The surface that the binder covered had two parts: a helical face, where nonpolar side chains lay among charged ones, and a neighbouring stretch of loop and strand with backbone groups open to hydrogen bonding. It belonged to a BolA family transcriptional regulator, and the binder was a helical miniprotein of 65 residues.

The target's sequence was: MSCHTTDFKGSVIDALQEAIERQIPSSQAEVSGGGGHFSINVTSPAFAGKNMLESQRMVYSAIAHLMAGDAAPVHAVDSLKTRTPPSA

The binder started as: SLAEIAEIAEAFRRLARRAGESAEPVRNFREAIRQASGEEEDIRLLRMMLENLRRYVEDKEARRQ

Computed backbone of the complex, before any changes:
């Protein structure tokens, strides 16, 4: 029996990147993974002055629709990092 | 509320033992609990992160089959 057979029209990686970059201005999302499990690293000046909790909330809110329900293309986020860009 | 944070922290400890204490989603969640207030938005985020950790753990254990 197949555990995950959804044939999402595009890449789930692309969908995650687009959702994050649409909602978090001047962000760059690096996404890897597959089989419903993904690792996400987001860089944006929008995280400056925010603690880890608030930064992670911004990302989770951007991608919540991709994680909702048993058939969601994103089943679990194995790693989520938020960073500000280097000042140089 | 603070009572809700305490309940979430207990569920977290059980999952953290199963996931491995050094796993990145465990370390992230521990820091989130430390930073959270008892306000509703923080509780909602923590519950979402708890569900994510639960899925991570259950899939990891299922793959041992």
């Amino acid at each position: 029996m197949s555990c995950h057979t959804t044939d999402f029209k595009g890449s789930v990686i692309d969908a995650l990147q687009e959702a994050i970059e649409r909602q978090i201005p001047s962000s760059q999302a690096e996404v890897s993974g597959g089989g419903g499990h993904f690792s996400i690293n987001v860089t944006s000046p929008a995280f400056a002055g925010k603690n880890m909790l608030e930064s992670q909330r911004m990302v989770y809110s951007a991608i919540a629709h991709l994680m909702a329900g048993d058939a969601a293309p994103v089943h679990a986020v194995d790693s989520l990092k938020t960073r500000t860009p280097p000042s140089a | 509320s603070l009572a809700e944070i305490a309940e979430i922290a207990e569920a977290f400890r059980r999952l953290a033992r199963r996931a491995g204490e050094s796993a990145e989603p465990v370390r992230n969640f521990r820091e989130a609990i430390r930073q959270a207030s008892g306000e509703e938005e923080d509780i909602r985020l923590l519950r979402m992160m708890l569900e994510n950790l639960r899925r991570y753990v259950e899939d990891k254990e299922a793959r041992r089959q």

Every verdict on binding came from a computed score of the interface, and the structures too were predicted rather than measured.

At the start, the binder's second helix reached from the target's strand at Leu80 to Met52 and Leu53. Its third helix ran past the target's Arg57 and Tyr60 toward His75 and His37. A script made each variant from the best design so far, the parent, and edits were carried forward only when the variant outscored it.

The first variant changed leucine 45 to glycine and glutamate 58 to arginine, both in the third helix. Leu45 had rested against the target's Leu53, Arg57 and Tyr60, while Glu58 had no lasting partner there. Predicted affinity rose, and both edits were kept. Gly45 only grazed Leu53 and Arg57, but the binder's Ala32 and Leu46 now met Leu53. Removing bulk may have let the helices settle closer, although the two edits were not tested separately.

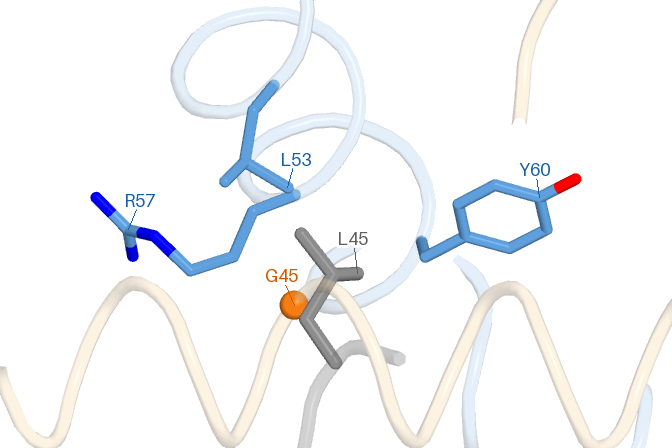
Leucine 45 to glycine is shown beside Leu53, Arg57 and Tyr60, with the old side chain gray, the new one orange and target residues blue. Each close-up shows one of several predicted models, with close polar atoms joined by dashes; only those that persist from model to model count as bonds in the text.

Next came glutamate 10 to arginine, in the first helix and off the interface, with alanine 32 to glycine, in the second helix, where the methyl group had touched the target's Leu53. The pair was predicted to improve binding and joined the parent. Gly32 hardly reached Met52 and Leu53, and the binder's Glu24 gained a hydrogen bond to the target's Leu80 backbone. Extra room at position 32 perhaps eased the fit, though the distant charge reversal could also have contributed.

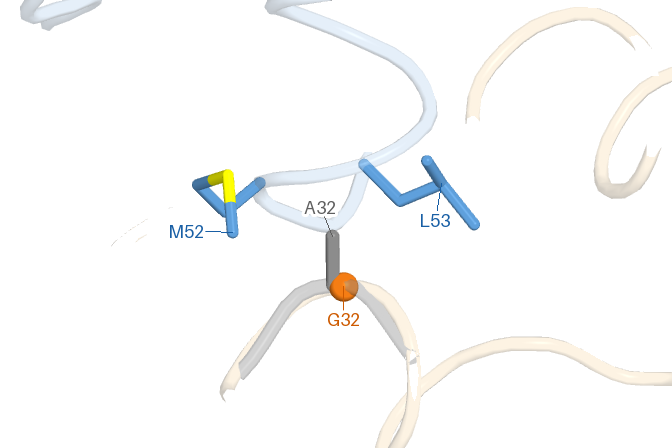
Alanine 32 to glycine is shown with the target's Met52 and Leu53.

The third variant combined glutamate 24 to lysine, asparagine 28 to methionine and arginine 55 to tyrosine. Glu24 had hydrogen-bonded to the target's Ser79 and Leu80 and formed a salt bridge with Lys81; Asn28 and Arg55 had bonded to the target backbone at Leu80 and Met67, respectively. Predicted affinity fell sharply. Met28 and Tyr55 still lay against the target, but all those polar links were gone. Their loss, together with a positive charge near Lys81, was the likely cost.

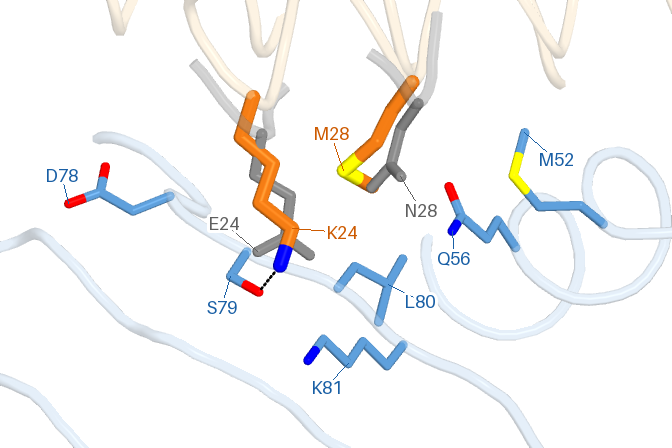
Glutamate 24 to lysine and asparagine 28 to methionine appear by the target's Ser79, Leu80 and Lys81.

Proline 25 to leucine, glycine 45 to phenylalanine and arginine 54 to isoleucine followed. Pro25 had leaned on the target's Asp78, Gly45 had skimmed Leu53 and Arg57, and Arg54 had no regular contact. By the score, this variant was far inferior. Phe45 spread across the target's Leu53, Gln56, Arg57 and Tyr60, while the binder lost its Leu46 contact and the Glu24 backbone bond. The ring may have propped the surfaces apart.

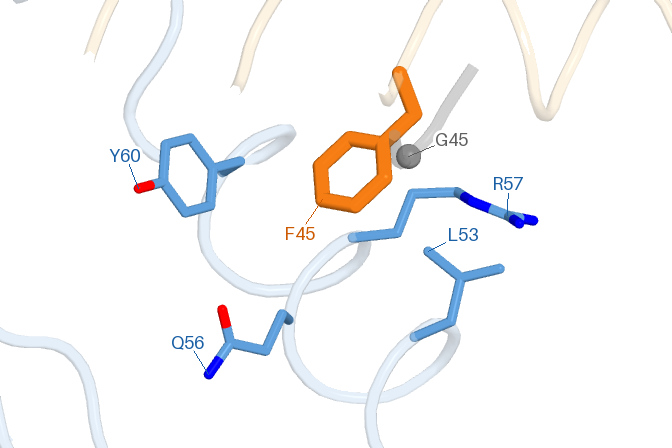
Glycine 45 to phenylalanine is drawn among the target's Leu53, Gln56, Arg57 and Tyr60.

Along the third helix, one variant changed methionine 48 to glutamine, arginine 55 to tryptophan and aspartate 59 to glutamine. Met48 had covered the target's Tyr60 and Ser61, Arg55 had held the Met67 backbone, and Asp59 had hydrogen-bonded to His37 and His75. The edits were predicted to impair binding severely. Gln48 gained a bond to Ser61, but Trp55 and Gln59 offered the histidines only packing. One new bond apparently could not repay those lost.

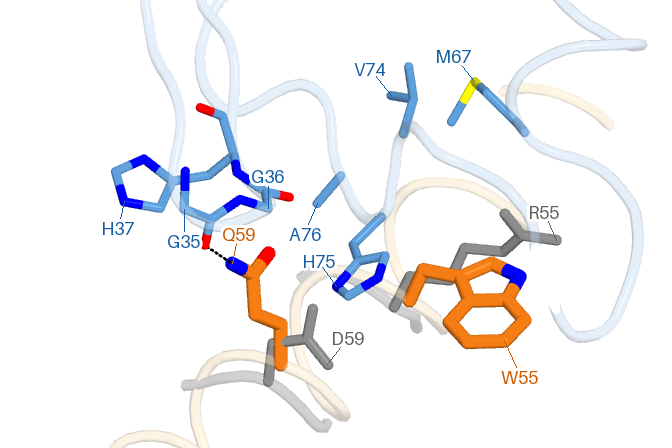
Aspartate 59 to glutamine and arginine 55 to tryptophan appear with the target's His37, Met67 and His75.

Glycine 32 to leucine, glutamine 35 to phenylalanine and leucine 46 to tyrosine all lay around the target's Leu53. Gly32 had brushed it, Leu46 had pressed against it, and Gln35 had bonded to its backbone and that of Met52. A large fall in predicted affinity followed. All three new side chains made contact, but phenylalanine could not supply the amide's hydrogen bonds, and both bonds to the target's Leu80 vanished too. Crowding may have displaced the second helix.

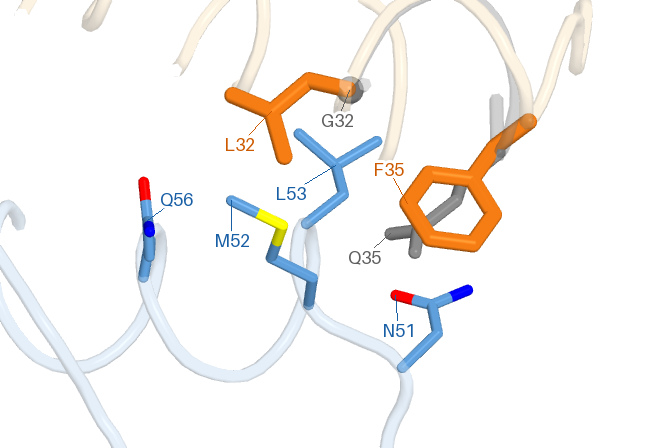
Glutamine 35 to phenylalanine and glycine 32 to leucine are shown near the target's Asn51, Met52 and Leu53.

The seventh variant carried asparagine 28 to leucine, glutamine 35 to asparagine and methionine 49 to threonine. The two original amides had bonded to target backbone, and Met49 had lain on the target's Met52 and Tyr60. It scored far below the parent. Leu28 touched the strand without bonding, Asn35 and Thr49 scarcely reached the target, and the binder's Glu24 lost its polar links. Side-chain length probably mattered alongside chemistry.

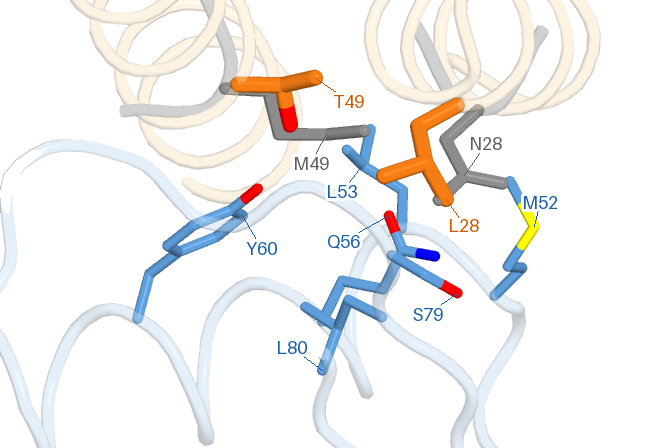
Asparagine 28 to leucine and methionine 49 to threonine appear with the target's Met52, Tyr60, Ser79 and Leu80.

Glutamate 24 to asparagine was paired with alanine 36 to methionine. Glu24 had engaged the target's Ser79, Leu80 and Lys81, while Ala36, in a loop, sat at the fringe of Leu53. Predicted affinity was essentially unchanged, so the parent stayed. Asn24 kept the Leu80 backbone bond without the Ser79 bond or the salt bridge, and Met36 remained peripheral. The salt bridge thus seemed dispensable, though a new bond from the binder's Asn28 to the target's Gln56 may have compensated.

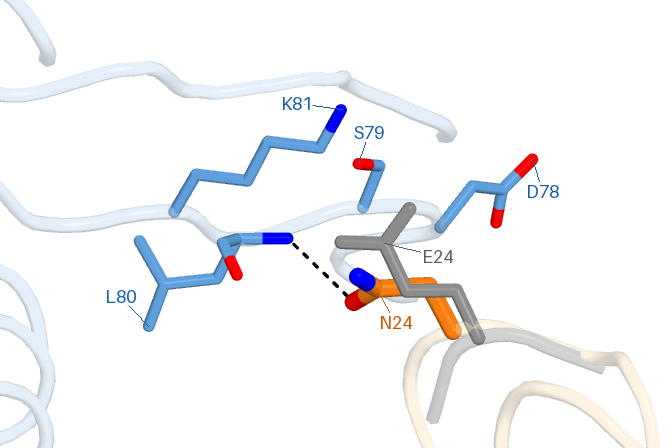
Glutamate 24 to asparagine is drawn against the target's Asp78, Ser79, Leu80 and Lys81.

Then came glycine 32 to isoleucine and asparagine 52 to valine. Gly32 had made only glancing contact, whereas the binder's Asn52 had hydrogen-bonded to the target's Tyr60 and the Val77 backbone. The variant was inferior by the score. Val52 met Tyr60 and Met67 without bonding, Ile32 pressed on Met52, Leu53 and Gln56, and both bonds to the target's Leu80 disappeared. Either the missing amide or the added bulk could have been responsible.

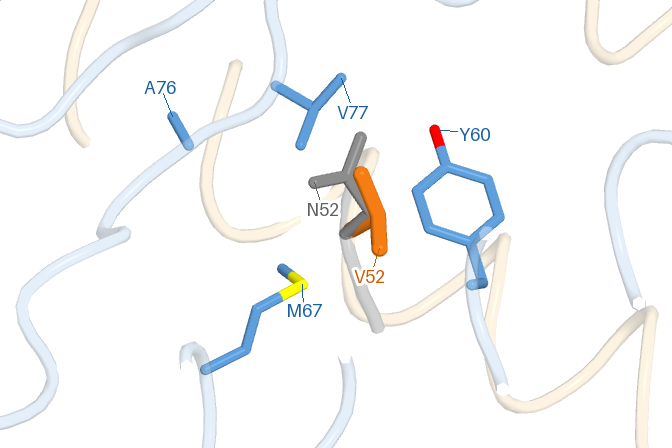
Asparagine 52 to valine is shown with the target's Tyr60, Met67, Ala76 and Val77.

Glutamate 24 to leucine and aspartate 59 to alanine removed two carboxylates, one bonded to the target's strand and the other to its His37 and His75. Predicted affinity fell. Leu24 merely rested on Ser79, and Ala59 was almost clear of His37. The likely cause was that neither side chain could form hydrogen bonds.

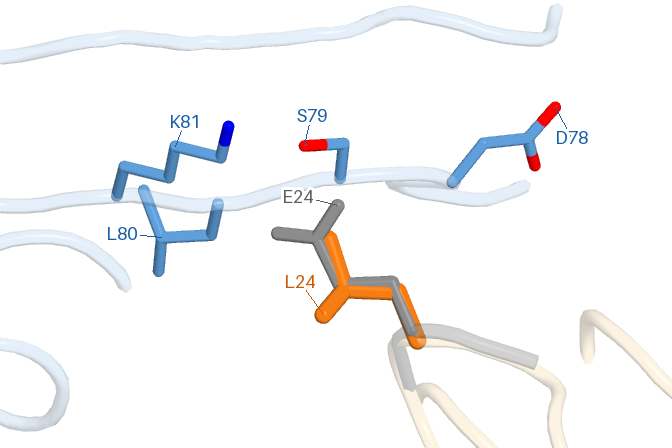
Glutamate 24 to leucine appears beside the target's Ser79, Leu80 and Lys81.

Another variant joined glycine 32 to phenylalanine, glutamine 35 to asparagine and aspartate 59 to asparagine. Gly32 had bordered the target's Met52 and Leu53, Gln35 had bonded to their backbone, and Asp59 had held the two histidines. Binding was predicted to be greatly impaired. The binder could not be placed reliably, so there were no new contacts to explain why.

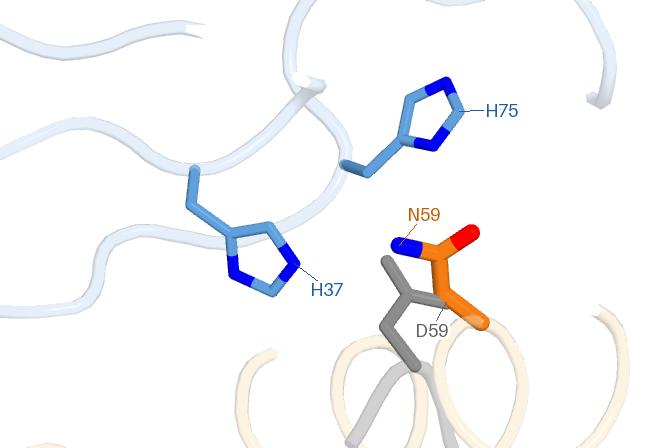
Aspartate 59 to asparagine is drawn with the target's His37 and His75.

Alanine 36 to leucine came with methionine 48 to asparagine. Ala36 had just reached the target's Leu53, and Met48 had lain across Tyr60 and Ser61. This pair lowered predicted affinity. Leu36 now sat against Leu53 and Asn48 still met Tyr60, but the binder's Glu24 and Asn28 lost their hydrogen bonds to the strand. A local gain in packing may have shifted the binder elsewhere.

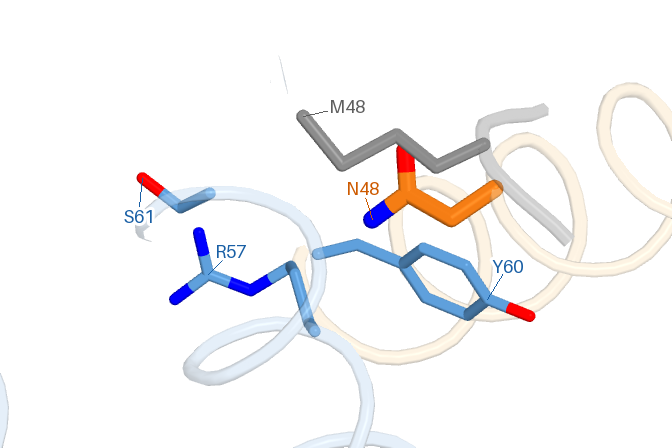
Methionine 48 to asparagine is shown by the target's Arg57, Tyr60 and Ser61.

Proline 25 to lysine and glutamate 41 to tryptophan replaced a residue touching the target's Asp78 and one salt-bridged to its Arg57. The result was far inferior by the score, and no dependable arrangement of the complex emerged. Trading a charge pair for a bulky ring was a plausible cause, as was losing the rigid proline.

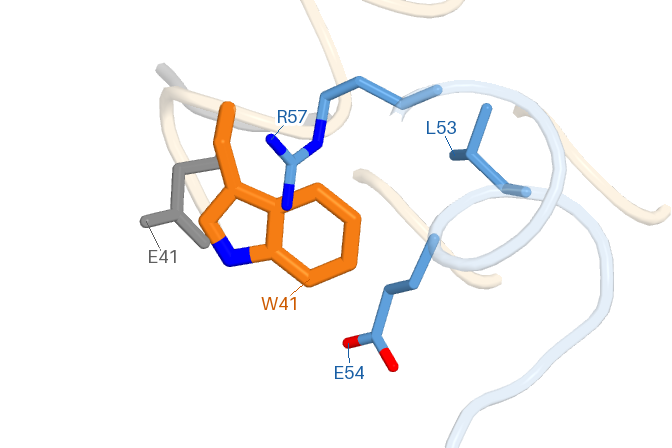
Glutamate 41 to tryptophan is overlaid on the parent's pose near the target's Leu53, Glu54 and Arg57.

The next edits were glutamate 31 to leucine, glycine 45 to alanine and arginine 55 to proline. Glu31 had touched the target's Met52, Gly45 had grazed Leu53 and Arg57, and Arg55 had engaged Met67 and His75. Predicted affinity dropped. Leu31 kept its neighbour and Ala45 made fuller contact, but Pro55 lost the Met67 backbone bond. Proline also tends to disrupt helices, which made it a reasonable, though unproven, suspect.

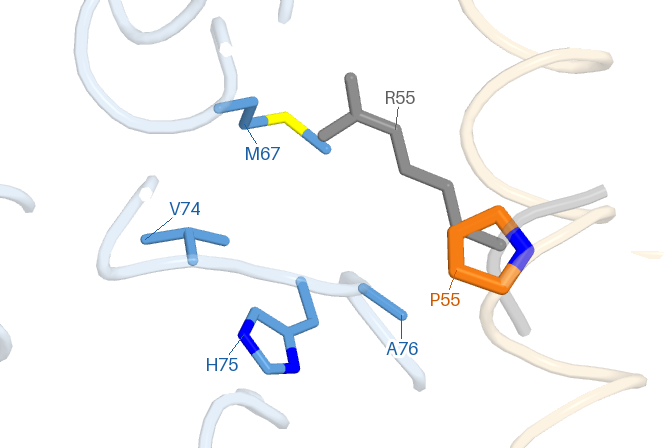
Arginine 55 to proline appears with the target's Met67, Val74, His75 and Ala76.

Arginine 14 to glutamate, in the first helix, and lysine 60 to leucine, in the third, altered residues with no persistent target contact. The variant was superior by the score and became the parent. Neither new residue engaged the target, so the contacts left the gain unexplained.

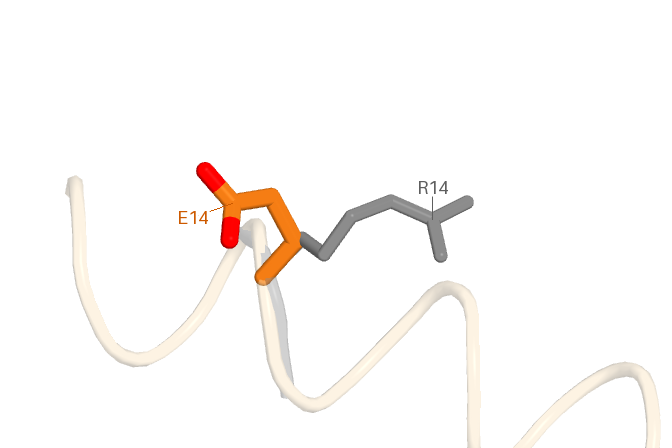
Arginine 14 to glutamate is shown with no target residue near enough to draw.

Serine 22 to alanine, phenylalanine 29 to leucine and isoleucine 43 to valine lay in a loop, the second helix and the third, respectively. None of the old residues had steadily touched the target. Predicted affinity rose, and all three edits were carried forward. The replacements also stayed off the interface, and the binder's Met48 lost contact with the target's Ser61. Altered packing within the binder might have helped, but the interface offered no clear reason.

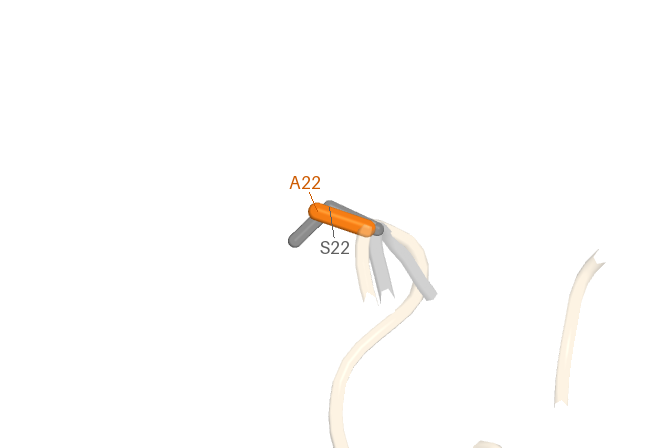
Serine 22 to alanine appears without any target residue in drawing range.

Proline 25 to leucine and glycine 45 to phenylalanine then returned, without the edit at position 54. Pro25 had again rested on the target's Asp78, with Gly45 just reaching Leu53 and Arg57. Predicted affinity fell steeply. Leu25 added the target's Val77, Phe45 covered the helical face, and the binder's Asp42 and Leu46 lost hold of Leu53. This again suggested a wedge at position 45, although the phenylalanine was never tried without Leu25.

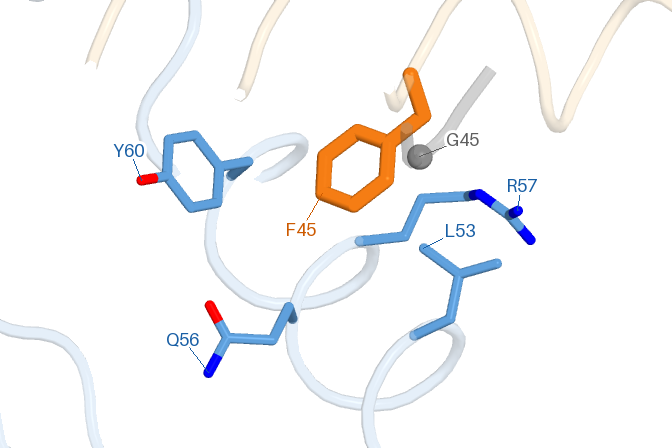
Glycine 45 to phenylalanine is shown facing the target's Leu53, Gln56, Arg57 and Tyr60.

Alanine 36 to serine accompanied aspartate 59 to arginine. Ala36 had skirted the target's Leu53, and in this parent Asp59 had bonded to His37. The edits were predicted to impair binding. Ser36 stayed marginal, while Arg59 retained a bond to His37 and also touched His75. The contacts did not account for the decline, though the site may have preferred a short, acidic side chain.

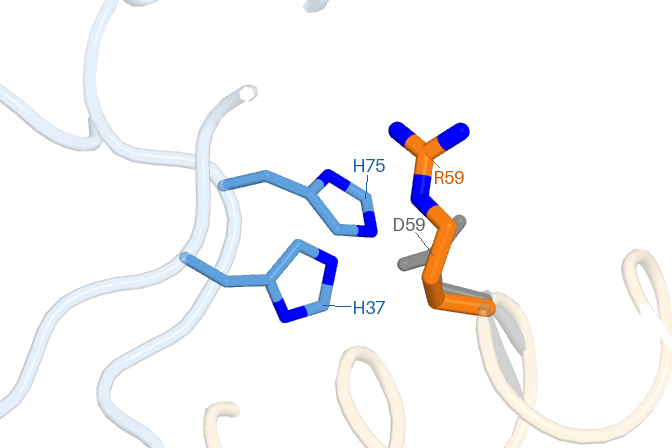
Aspartate 59 to arginine is drawn beside the target's His37 and His75.

Glutamate 41 to aspartate and aspartate 42 to tryptophan changed neighbours early in the third helix. Glu41 had paired with the target's Arg57, while Asp42 had touched Leu53 close to the like charge of Glu54. The variant proved far inferior by the score, and its position on the target was uncertain. Shortening the salt-bridging side chain or inserting a large ring may have outweighed any relief from repulsion.

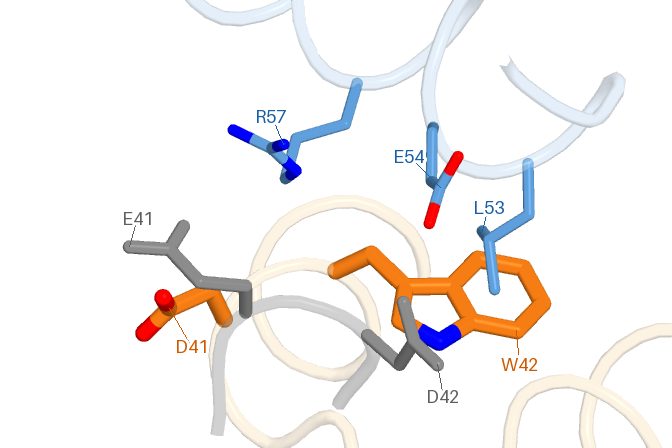
Aspartate 42 to tryptophan and glutamate 41 to aspartate are overlaid on the parent's pose by the target's Leu53, Glu54 and Arg57.

The best design was therefore the sixteenth variant, whose predicted affinity stood far above that of the start. It carried Gly32 and Gly45 facing the target, with Arg10, Glu14, Ala22, Leu29, Val43, Arg58 and Leu60 elsewhere, and its interface was modelled with confidence.

Its sequence was: SLAEIAEIARAFRELARRAGEAAEPVRNLREGIRQASGEEEDVRGLRMMLENLRRYVRDLEARRQ

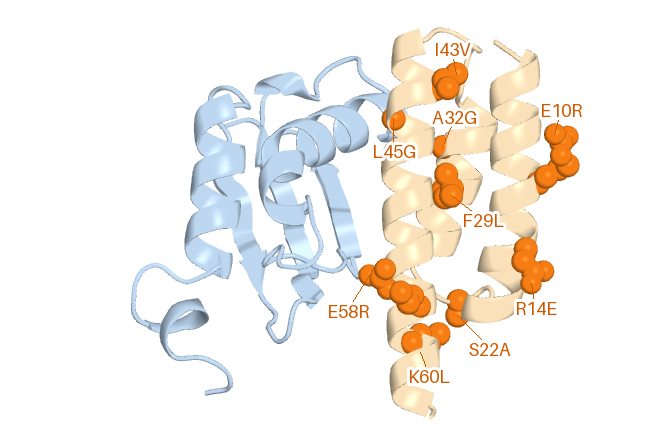
The final complex is shown with the target pale blue, the binder pale orange and side chains that differ from the start as orange spheres.

What the predictions favored was a binder whose polar side chains reached the target's backbone: Glu24 and Asn28 to Leu80, Gln35 to Met52 and Leu53, Asn52 to Val77, and Arg55 to Met67. Asparagine also seemed acceptable at position 24. They favored keeping the binder's acidic Glu41 opposite Arg57 and Asp59 opposite His37, with its nonpolar Leu46, Met48 and Met49 covering the target's Met52, Leu53 and Tyr60, and its Pro25 against Asp78.

At binder positions 32 and 45 they favored glycine, apparently to leave room for the target's helix. Since edits always came in groups, each of these preferences remained an inference. The changes to avoid, by these predictions, were filling those two spaces with bulk, shortening side chains that only just reached their partners, and exchanging hydrogen bonds to the target's backbone for nonpolar contact.